Student: One target aspartate sits in a loop, held by three consecutive residues of an antibody Fv. What surrounds it?

The target is a putative bacterial transcriptional regulator: MNHPKGRWRAEMPKRRDTVEQDNDDKPVAAERLIFAKNFRKARIAAKLSQRDVRDKTGFAQSWVSEIETGKMAITIDNMAKLAHCVDVPLWQLLVPS

The starting heavy chain (HC) and light chain (LC) are: VH: EVQLQQSGPELVKPGASVKMSCKASGYTNEFNLDHWVKQKPGQGLEWIGYINPGYGVIKYNEKFKGKATLTSDKSSSTAYMELSSLTSEDSAVYYCARSWSPAYWGQGTLVTVSA VL: DIVMTQSPATLSVTPGDRVSLSCRASQSVLDYLHWYRQKSHESPRLLIKYASWRLSGIPSRFSGSGSGSDFTLSINSVEPEDVGVYYCQNNFSFTYTFGSGTKLEIK

Predicted structure:
């Protein structure tokens, strides 16, 4: 079975049919996408699996996967924890490549 | 595994300069910081500075500005440090180290400054 | 400059002892505090990063605690191979300062 929420997504908010028009106008910060890409590169370079990141940080493997694709907003504190895990300063993970 | 191989020992005269190298092998990371650390015989560790070859940022401990010059060659995965105007106070083992904490260390280069 | 003060300077122990090594920073470094061991004639080895994160391959008898300006490295049951000099080090604000070291030796 595909996605069971044929006309809107389940975890999100709420009375979505009208709100989804508004959501199409909301930009994702470029920094989220830059971080996502750079963190993935740094994790692979450190030879860490997403499960290794889970074991080190406590973040679910699926959450790590969604962060790496840019699908999920992330707090600066959690970005710092991920940066600690891969031993790269956070500012480097925010530099466009 | 990441290995940092440093150049061999140097015996040099006061007033001269010396340039040492630190080559990373096995694995490299564009996000690395390449650090240099001084250790005089029987003494503690003293941070000299780092270079980020991917972003081009260099940071020196103020004590070593004018004494140490950090460079790198991305194509050969090699970091360099040059020490100038050598005195007996510069006789030490010099380590290179890599990553933010840093986590990976070379074997050290012994520099002896002797008249 | 952030000064890192370690105590004691030397700690003489018997295998099996529980020991604690102290590190104090002259100002808060948050959790940007790391612990190294240097065995005789070897390079330093990172044991604990960010106050309490033990690296892979480091025995579980090692643990780190503290935050801000007061930090402790604990060795639950010292083994003969733990002999060496232990350094704390901070990388707060992208500068790096090592403590003076604590020499751990067997009686």
């Amino acid at each position: 079975m595909n996605h069971p929420k044929g006309r809107w997504r389940a975890e999100m908010p709420k009375r979505r049919d009208t709100v989804e028009q508004d959501n199409d106008d909301k930009p994702v910060a470029a920094e989220r996408l830059i971080f996502a890409k750079n963190f993935r590169k740094a994790r692979i370079a450190a030879k860490l699996s997403q499960r290794d990141v889970r074991d080190k940080t406590g973040f679910a493997q699926s959450w790590v996967s969604e962060i790496e694709t840019g699908k999920m907003a992330i707090t600066i504190d959690n970005m710092a924890k991920l940066a600690h895990c891969v031993d790269v300063p956070l500012w480097q993970l925010l530099v466009p490549s | 595994e990441v290995q940092l191989q440093q150049s061999g020992p140097e015996l040099v005269k006061p007033g001269a300069s010396v340039k040492m190298s630190c080559k990373a092998s096995g694995y490299t990371n564009e996000f690395n910081l390449d650090h240099w650390v001084k250790q005089k015989p029987g003494q503690g560790l003293e941070w000299i500075g780092y270079i980020n070859p991917g972003y081009g940022v260099i940071k020196y401990n103020e004590k070593f500005k004018g004494k140490a010059t950090l460079t790198s060659d991305k194509s050969s995965s090699t970091a360099y440090m040059e020490l100038s105007s050598l005195t007996s106070e510069d006789s030490a083992v010099y380590y290179c180290a890599r990553s933010w904490s840093p986590a990976y260390w070379g074997q050290g280069t012994l520099v002896t400054v002797s008249a | 400059d952030i000064v890192m003060t370690q105590s004691p300077a030397t700690l003489s122990v018997t295998p099996g002892d529980r020991v604690s090594l102290s590190c104090r920073a002259s100002q808060s470094v948050l959790d940007y505090l790391h612990w190294y061991r240097q065995k005789s004639h070897e390079s330093p080895r990172l044991l604990i990063k960010y106050a309490s994160w033990r690296l892979s391959g480091i025995p579980s008898r090692f643990s780190g605690s503290g935050s801000g300006s007061d930090f402790t490295l604990s060795i639950n049951s010292v083994e003969p191979e733990d002999v060496g000099v232990y350094y704390c080090q901070n990388n707060f604000s992208f500068t790096y300062t090592f403590g003076s070291g604590t020499k751990l030796e067997i009686k």

Tutor: Every structure here is predicted, and every binding outcome is computed from those structures, not measured. Numbering runs sequentially along each chain. The aspartate is target D87, hydrogen-bonded to HC S99, W100 and S101. HC F31 nestles among target N38, K41, A42, V88, Q92 and L93, while HC E30 forms a salt bridge with target K41. LC Y32, Y50 and W53 surround target H84.

Student: How does binding shift, if at all, with F to P at HC position 31 and S to D at LC position 56?

Tutor: It shifts sharply downward in the prediction. No reliable pose emerges. Proline may fill the phenyl ring's space poorly, but LC S56, which hydrogen-bonds to target K56, changes too.

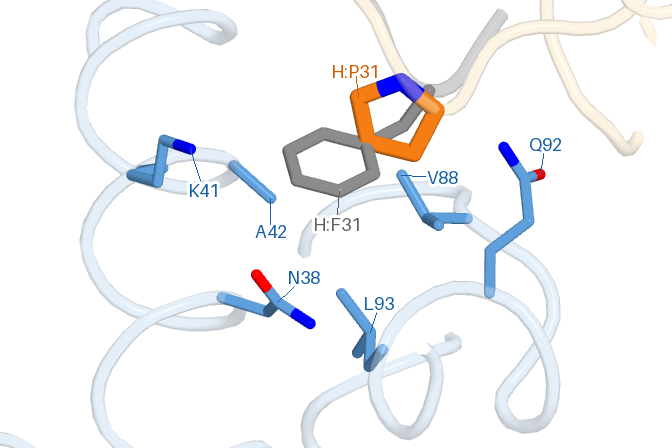
F to P at HC position 31, overlaid on the earlier pose near target K41, V88 and Q92, with the old side chain gray, the new orange and target residues blue. Dashes in these pictures mark polar contacts in a single prediction; the discussion ignores those that don't recur across predictions.

Student: Is binding better after HC N to D at position 29, F to R at 31 and S to T at 101, plus LC Y to F at 32?

Tutor: No, it's predicted to be far worse. The substitutions touch contacts with target A45, D87 and H84, and put a charge where the phenyl ring packs. With placement uncertain, I can't apportion blame.

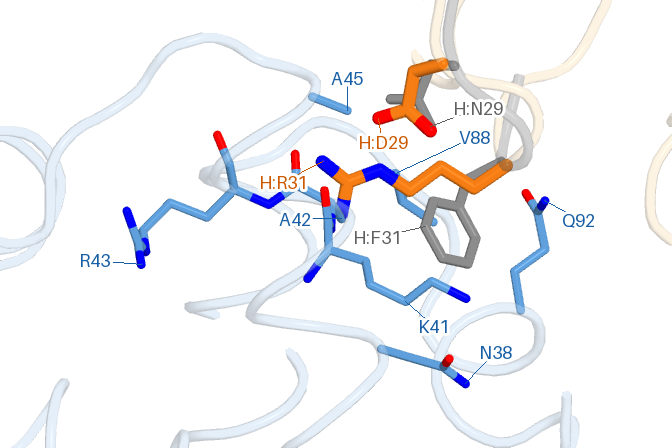
HC F to R at position 31 and N to D at 29, overlaid on the earlier pose near target K41, A45 and V88.

Student: What is the expected outcome of HC Y to F at position 27 and N to R at 29, with LC Y to W at 32 and S to R at 56?

Tutor: Probably greatly diminished binding. The original residues meet target A45, H84 and K56, but this mutant has no dependable pose to explain the loss.

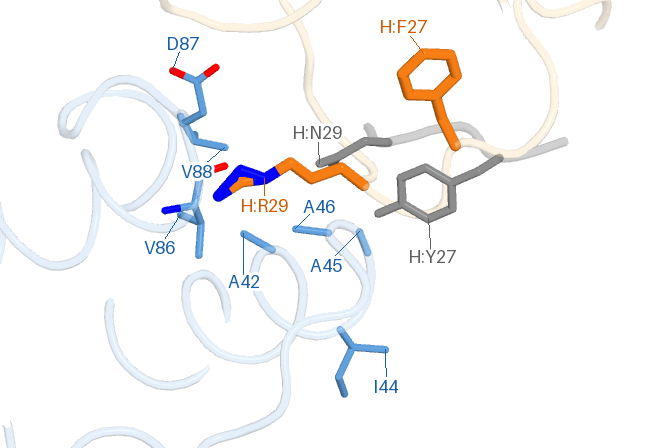
HC N to R at position 29 and Y to F at 27, overlaid on the earlier pose around target A45.

Student: Do HC N to S at position 29, N to L at 52 and P to L at 102, plus LC Y to F at 96, make a better or worse binder?

Tutor: A better binder, as modelled, and all four enter the running best. HC N52 only grazes target Q92, whereas leucine packs against target W91 and Q92. That nonpolar contact may help, though it isn't isolated. HC S29 eases off target A45, and the other two positions make no lasting contact. LC Y32 gains a hydrogen bond to target H84, while LC S56 loses its bond to target K56.

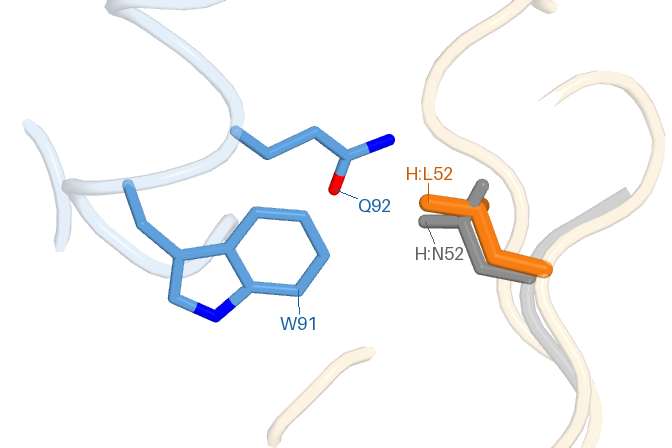
N to L at HC position 52, beside target W91 and Q92.

Student: How does binding shift with A to Q at HC position 103 and S to T at LC position 52?

Tutor: Predicted binding shifts upward, and both carry forward. The contacts don't explain it: HC position 103 still just brushes target D87, and LC position 52 still has no steady partner.

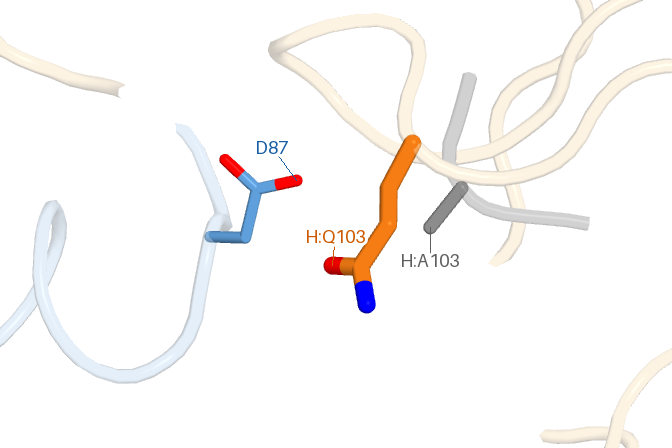
A to Q at HC position 103, near target D87.

Student: Is binding better after F to E at HC position 31 and Y to Q at LC position 50, or not?

Tutor: No, it's computed to be worse. Glutamate makes a backbone hydrogen bond to target Q92 but loses all the ring's packing, plausibly the main cost. LC Q50 still rests against target H84, although two hydrogen bonds to that histidine disappear.

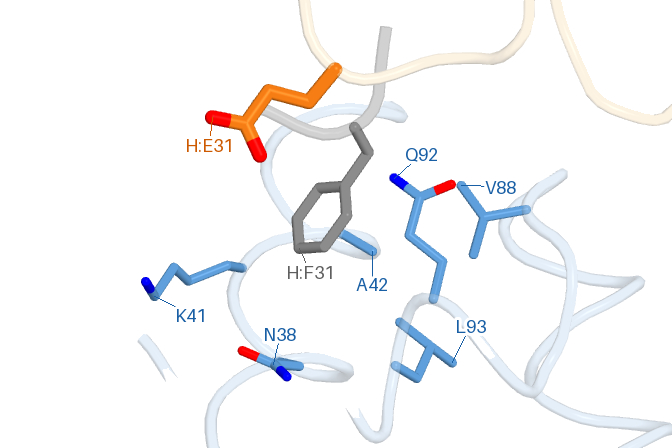
F to E at HC position 31, among target A42, V88, Q92 and L93.

Student: What should I expect from HC E to S at position 30 and Y to D at 55?

Tutor: Probably diminished binding. Serine trades the salt bridge with target K41 for a backbone hydrogen bond to target Q92, and aspartate gives up tyrosine's packing on target V95. Either loss could matter.

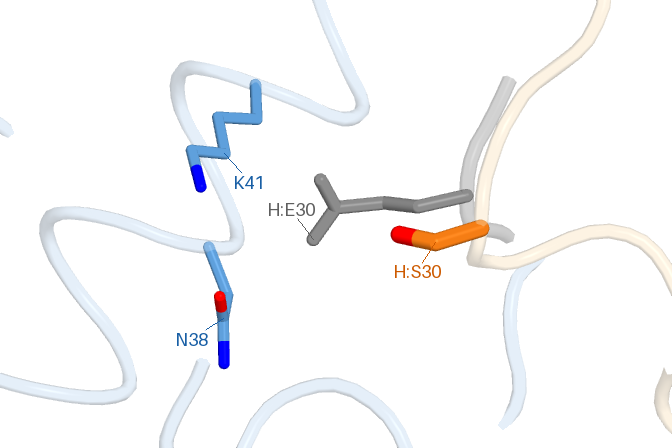
E to S at HC position 30, beside target N38 and K41.

Student: Is the binder better or worse with HC S to N at position 29, L to N at 52 and V to L at 57, plus LC T to S at 52?

Tutor: A worse binder, by prediction. Three substitutions restore starting residues. HC N29 regains packing on target A45 and HC L57 reaches target W91, but HC N52 swaps leucine's packing for a hydrogen bond to target Q92, perhaps a poor exchange.

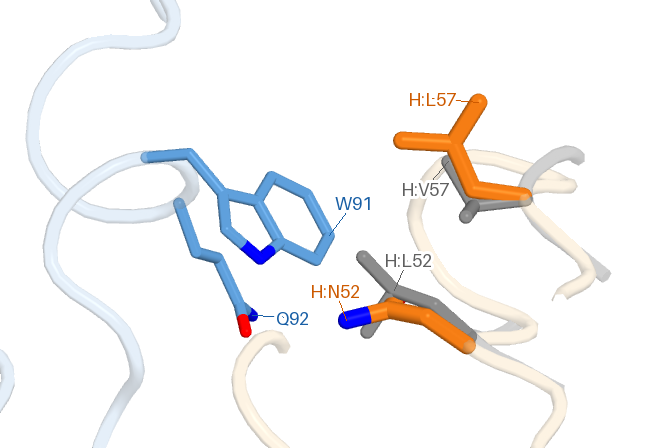
HC L to N at position 52 and V to L at 57, beside target W91 and Q92.

Student: Does binding shift with HC F to E at position 31 and S to R at 99?

Tutor: It shifts far downward in the model, leaving no trustworthy pose. Arginine could in principle pair with target D87, but may not fit where the small serine hydrogen-bonds, and the phenyl ring is gone too.

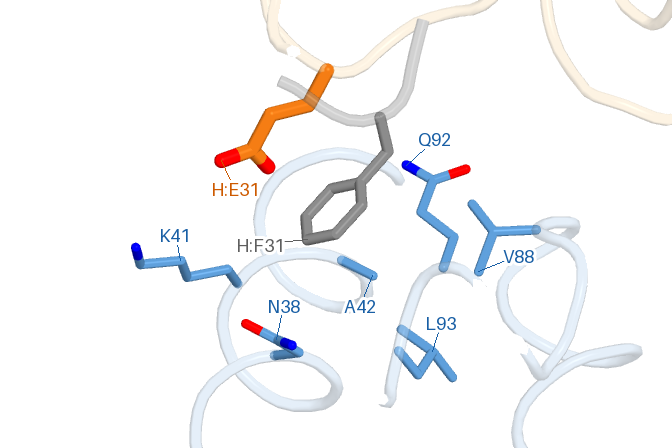
F to E at HC position 31, with target N38, K41, V88 and L93.

Student: Is binding better after HC L to N at position 52, S to T at 99 and W to F at 100, plus LC N to S at 91?

Tutor: No, the prediction is worse. HC T99 and F100 keep their hydrogen bonds to target D87, and the smaller ring still packs on target P89. LC position 91 stays disengaged. HC N52 again loses packing on target W91 and Q92, making it a reasonable suspect.

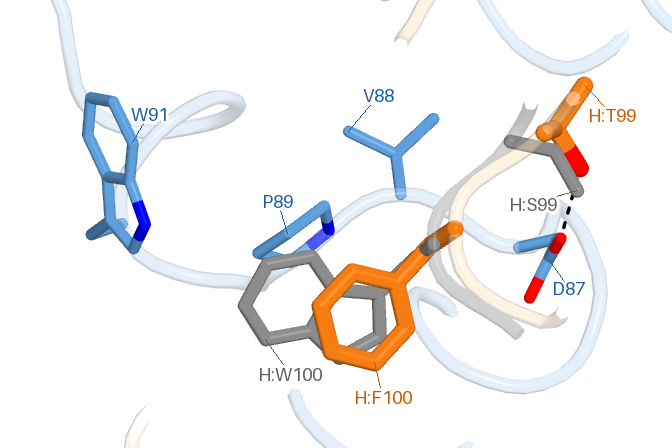
HC W to F at position 100 and S to T at 99, beside target D87 and P89.

Student: What is expected from HC F to H at position 31, with LC D to E at 31, Y to S at 32 and T to A at 52?

Tutor: Probably much weaker binding. The pose is unresolved, so I can only infer that histidine is too polar to replace phenylalanine, or serine too short to reach target H84. The other two positions have no stable contacts to lose.

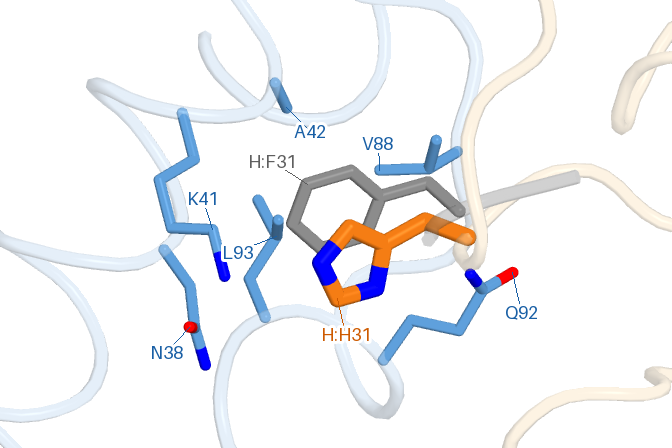
F to H at HC position 31, among target A42, V88 and L93.

Student: Do HC Y to K at position 55 and S to Y at 99 make a better or worse binder?

Tutor: A worse binder, as computed. Lysine merely skims target V95, P96 and S97, where tyrosine packs on V95. Bulky HC Y99 loses serine's hydrogen bond to target D87, suggesting that a hydroxyl needs the right reach.

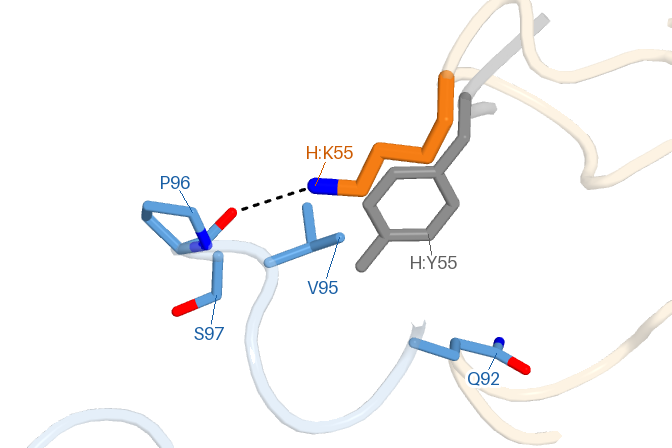
Y to K at HC position 55, near target V95, P96 and S97.

Student: How does binding shift, if at all, with HC Y to F at position 55 and V to I at 57?

Tutor: It doesn't shift appreciably in the prediction, so the running best stays. HC F55 leaves target V95 while HC I57 packs on target W91, possibly offsetting the loss.

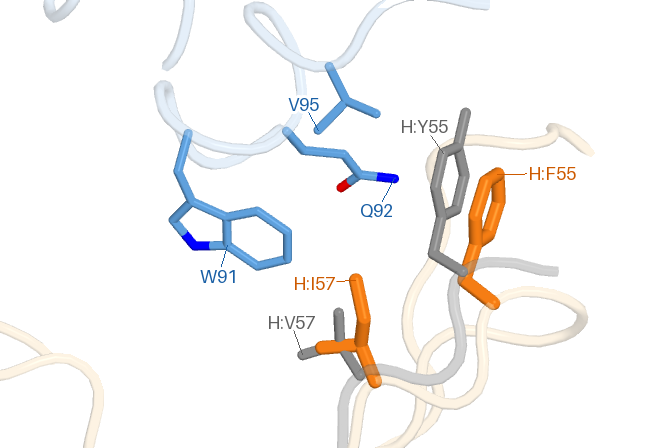
HC Y to F at position 55 and V to I at 57, near target W91, Q92 and V95.

Student: Is binding better after HC S to F at position 29, F to L at 31 and Y to H at 50, plus LC Y to R at 32?

Tutor: No, it's modelled as far worse, without a credible pose. Losing the rings against target V88 and H84 may matter more than changing HC positions 29 and 50, whose contacts are marginal.

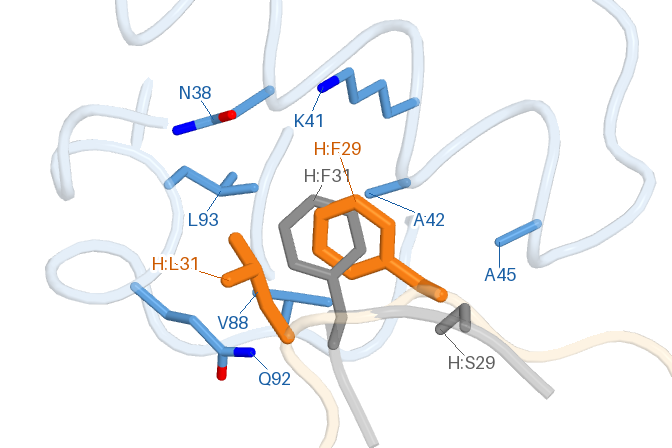
HC F to L at position 31 and S to F at 29, near target A42, A45 and V88.

Student: What is the expected outcome of S to Y at HC position 29 and Y to W at LC position 32?

Tutor: Probably greatly diminished binding. LC W32 hardly reaches target H84, losing tyrosine's packing and hydrogen bond, so a larger ring seems no substitute. However, HC Y29 also makes no steady contact, and HC F31 slips off target L93.

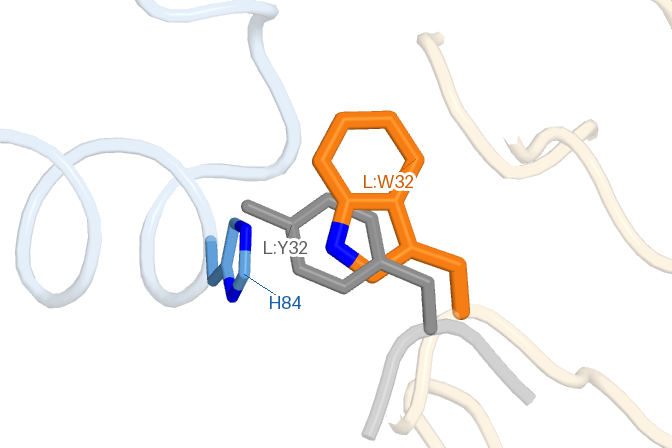
Y to W at LC position 32, beside target H84.

Student: Is the binder better or worse with L to S at HC position 33 and K to N at LC position 49?

Tutor: A better binder, by prediction, and both join the running best. LC N49, in the framework, gives up lysine's hydrogen bonds to the backbone of target H84 and C85 and only grazes target D87. HC position 33 has no steady contact either way. The benefit may be indirect: HC Y55 now packs on target W91 and Q92 and hydrogen-bonds to the latter's backbone.

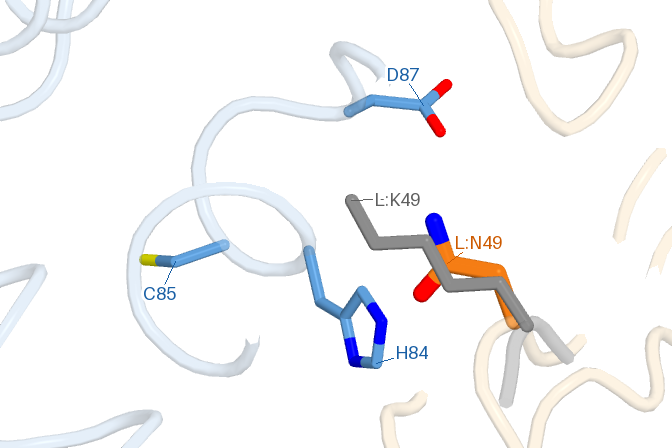
K to N at LC position 49, near target H84, C85 and D87.

Student: How does binding shift with F to I at HC position 31 and Y to W at LC position 50?

Tutor: Computed binding shifts downward. Isoleucine keeps target V88 and Q92 but loses target N38, K41, A42 and L93, suggesting that hydrophobicity without the ring's reach falls short. LC W50 stays against target H84, hydrogen-bonding to its backbone instead of to target D87. HC Y55 also releases target Q92.

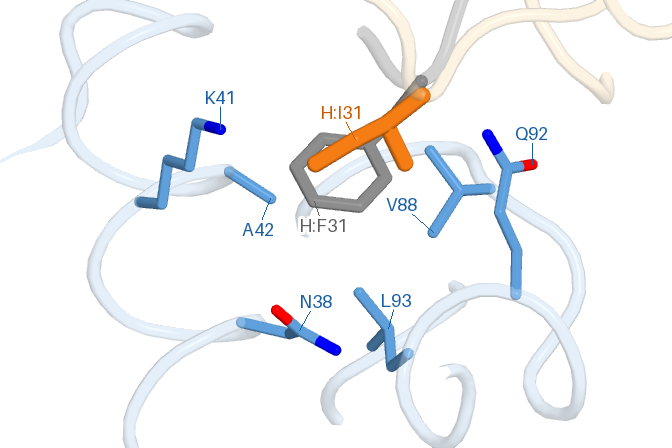
F to I at HC position 31, among target N38, A42, V88 and Q92.

Student: Is binding better after HC Y to I at position 27, F to N at 31, L to T at 52 and S to P at 101?

Tutor: No, it's predicted to be far worse, and the mutant can't be placed reliably. Proline lacks the hydroxyl and backbone NH that serine can offer target D87, and the smaller HC N31 and T52 probably sacrifice packing.

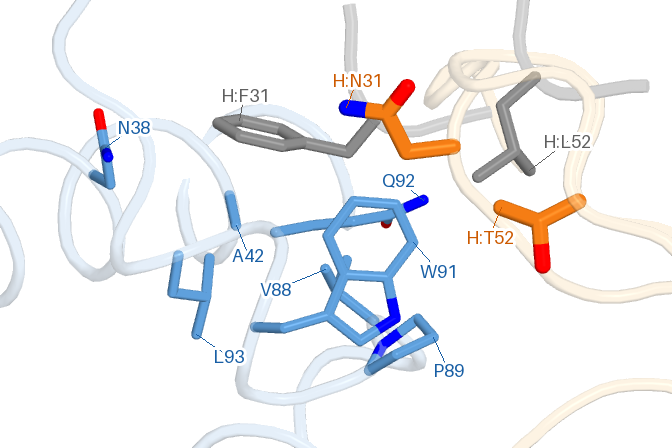
HC F to N at position 31 and L to T at 52, near target V88, W91 and Q92.

Student: Which design is best overall?

Tutor: The one carrying HC S29, S33, L52, L102 and Q103 with LC N49, T52 and F96. Its modelled interface is confident, and its predicted binding is far better than the starting design's.

Its sequences are: VH: EVQLQQSGPELVKPGASVKMSCKASGYTSEFNSDHWVKQKPGQGLEWIGYILPGYGVIKYNEKFKGKATLTSDKSSSTAYMELSSLTSEDSAVYYCARSWSLQYWGQGTLVTVSA VL: DIVMTQSPATLSVTPGDRVSLSCRASQSVLDYLHWYRQKSHESPRLLINYATWRLSGIPSRFSGSGSGSDFTLSINSVEPEDVGVYYCQNNFSFTFTFGSGTKLEIK

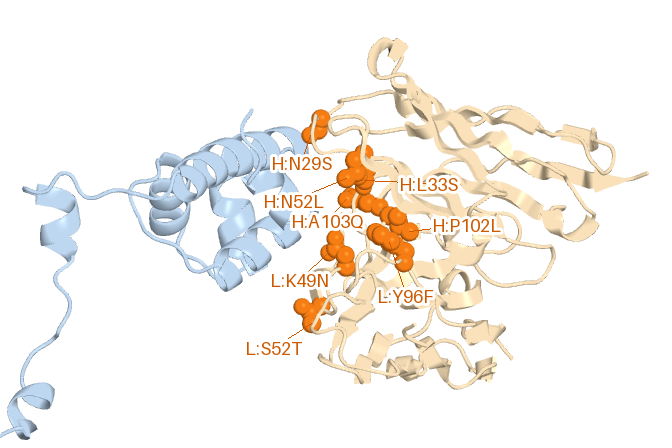
The whole final complex, with the target pale blue, the binder pale orange and side chains that differ from the start as orange spheres.

Student: What does this target want from a binder?

Tutor: The predictions favor phenylalanine at HC position 31, spanning the pocket between target A42, V88 and L93, with HC E30 alongside to pair with target K41. Around target D87, they favor small hydroxyl side chains at HC positions 99 and 101, flanking an aromatic ring that reaches target P89.

Target W91, Q92 and V95 suit the nonpolar HC L52 and aromatic HC Y55, with LC F94 also covering W91. Target H84 suits a cluster of rings: LC W53 plus LC Y32 and Y50, tyrosines that both pack and hydrogen-bond.

The predictions argue against replacing HC F31 or LC Y32, putting bulk at HC position 99, or placing charge at HC position 55. Every mutant combines substitutions, so these preferences for individual positions remain inferences.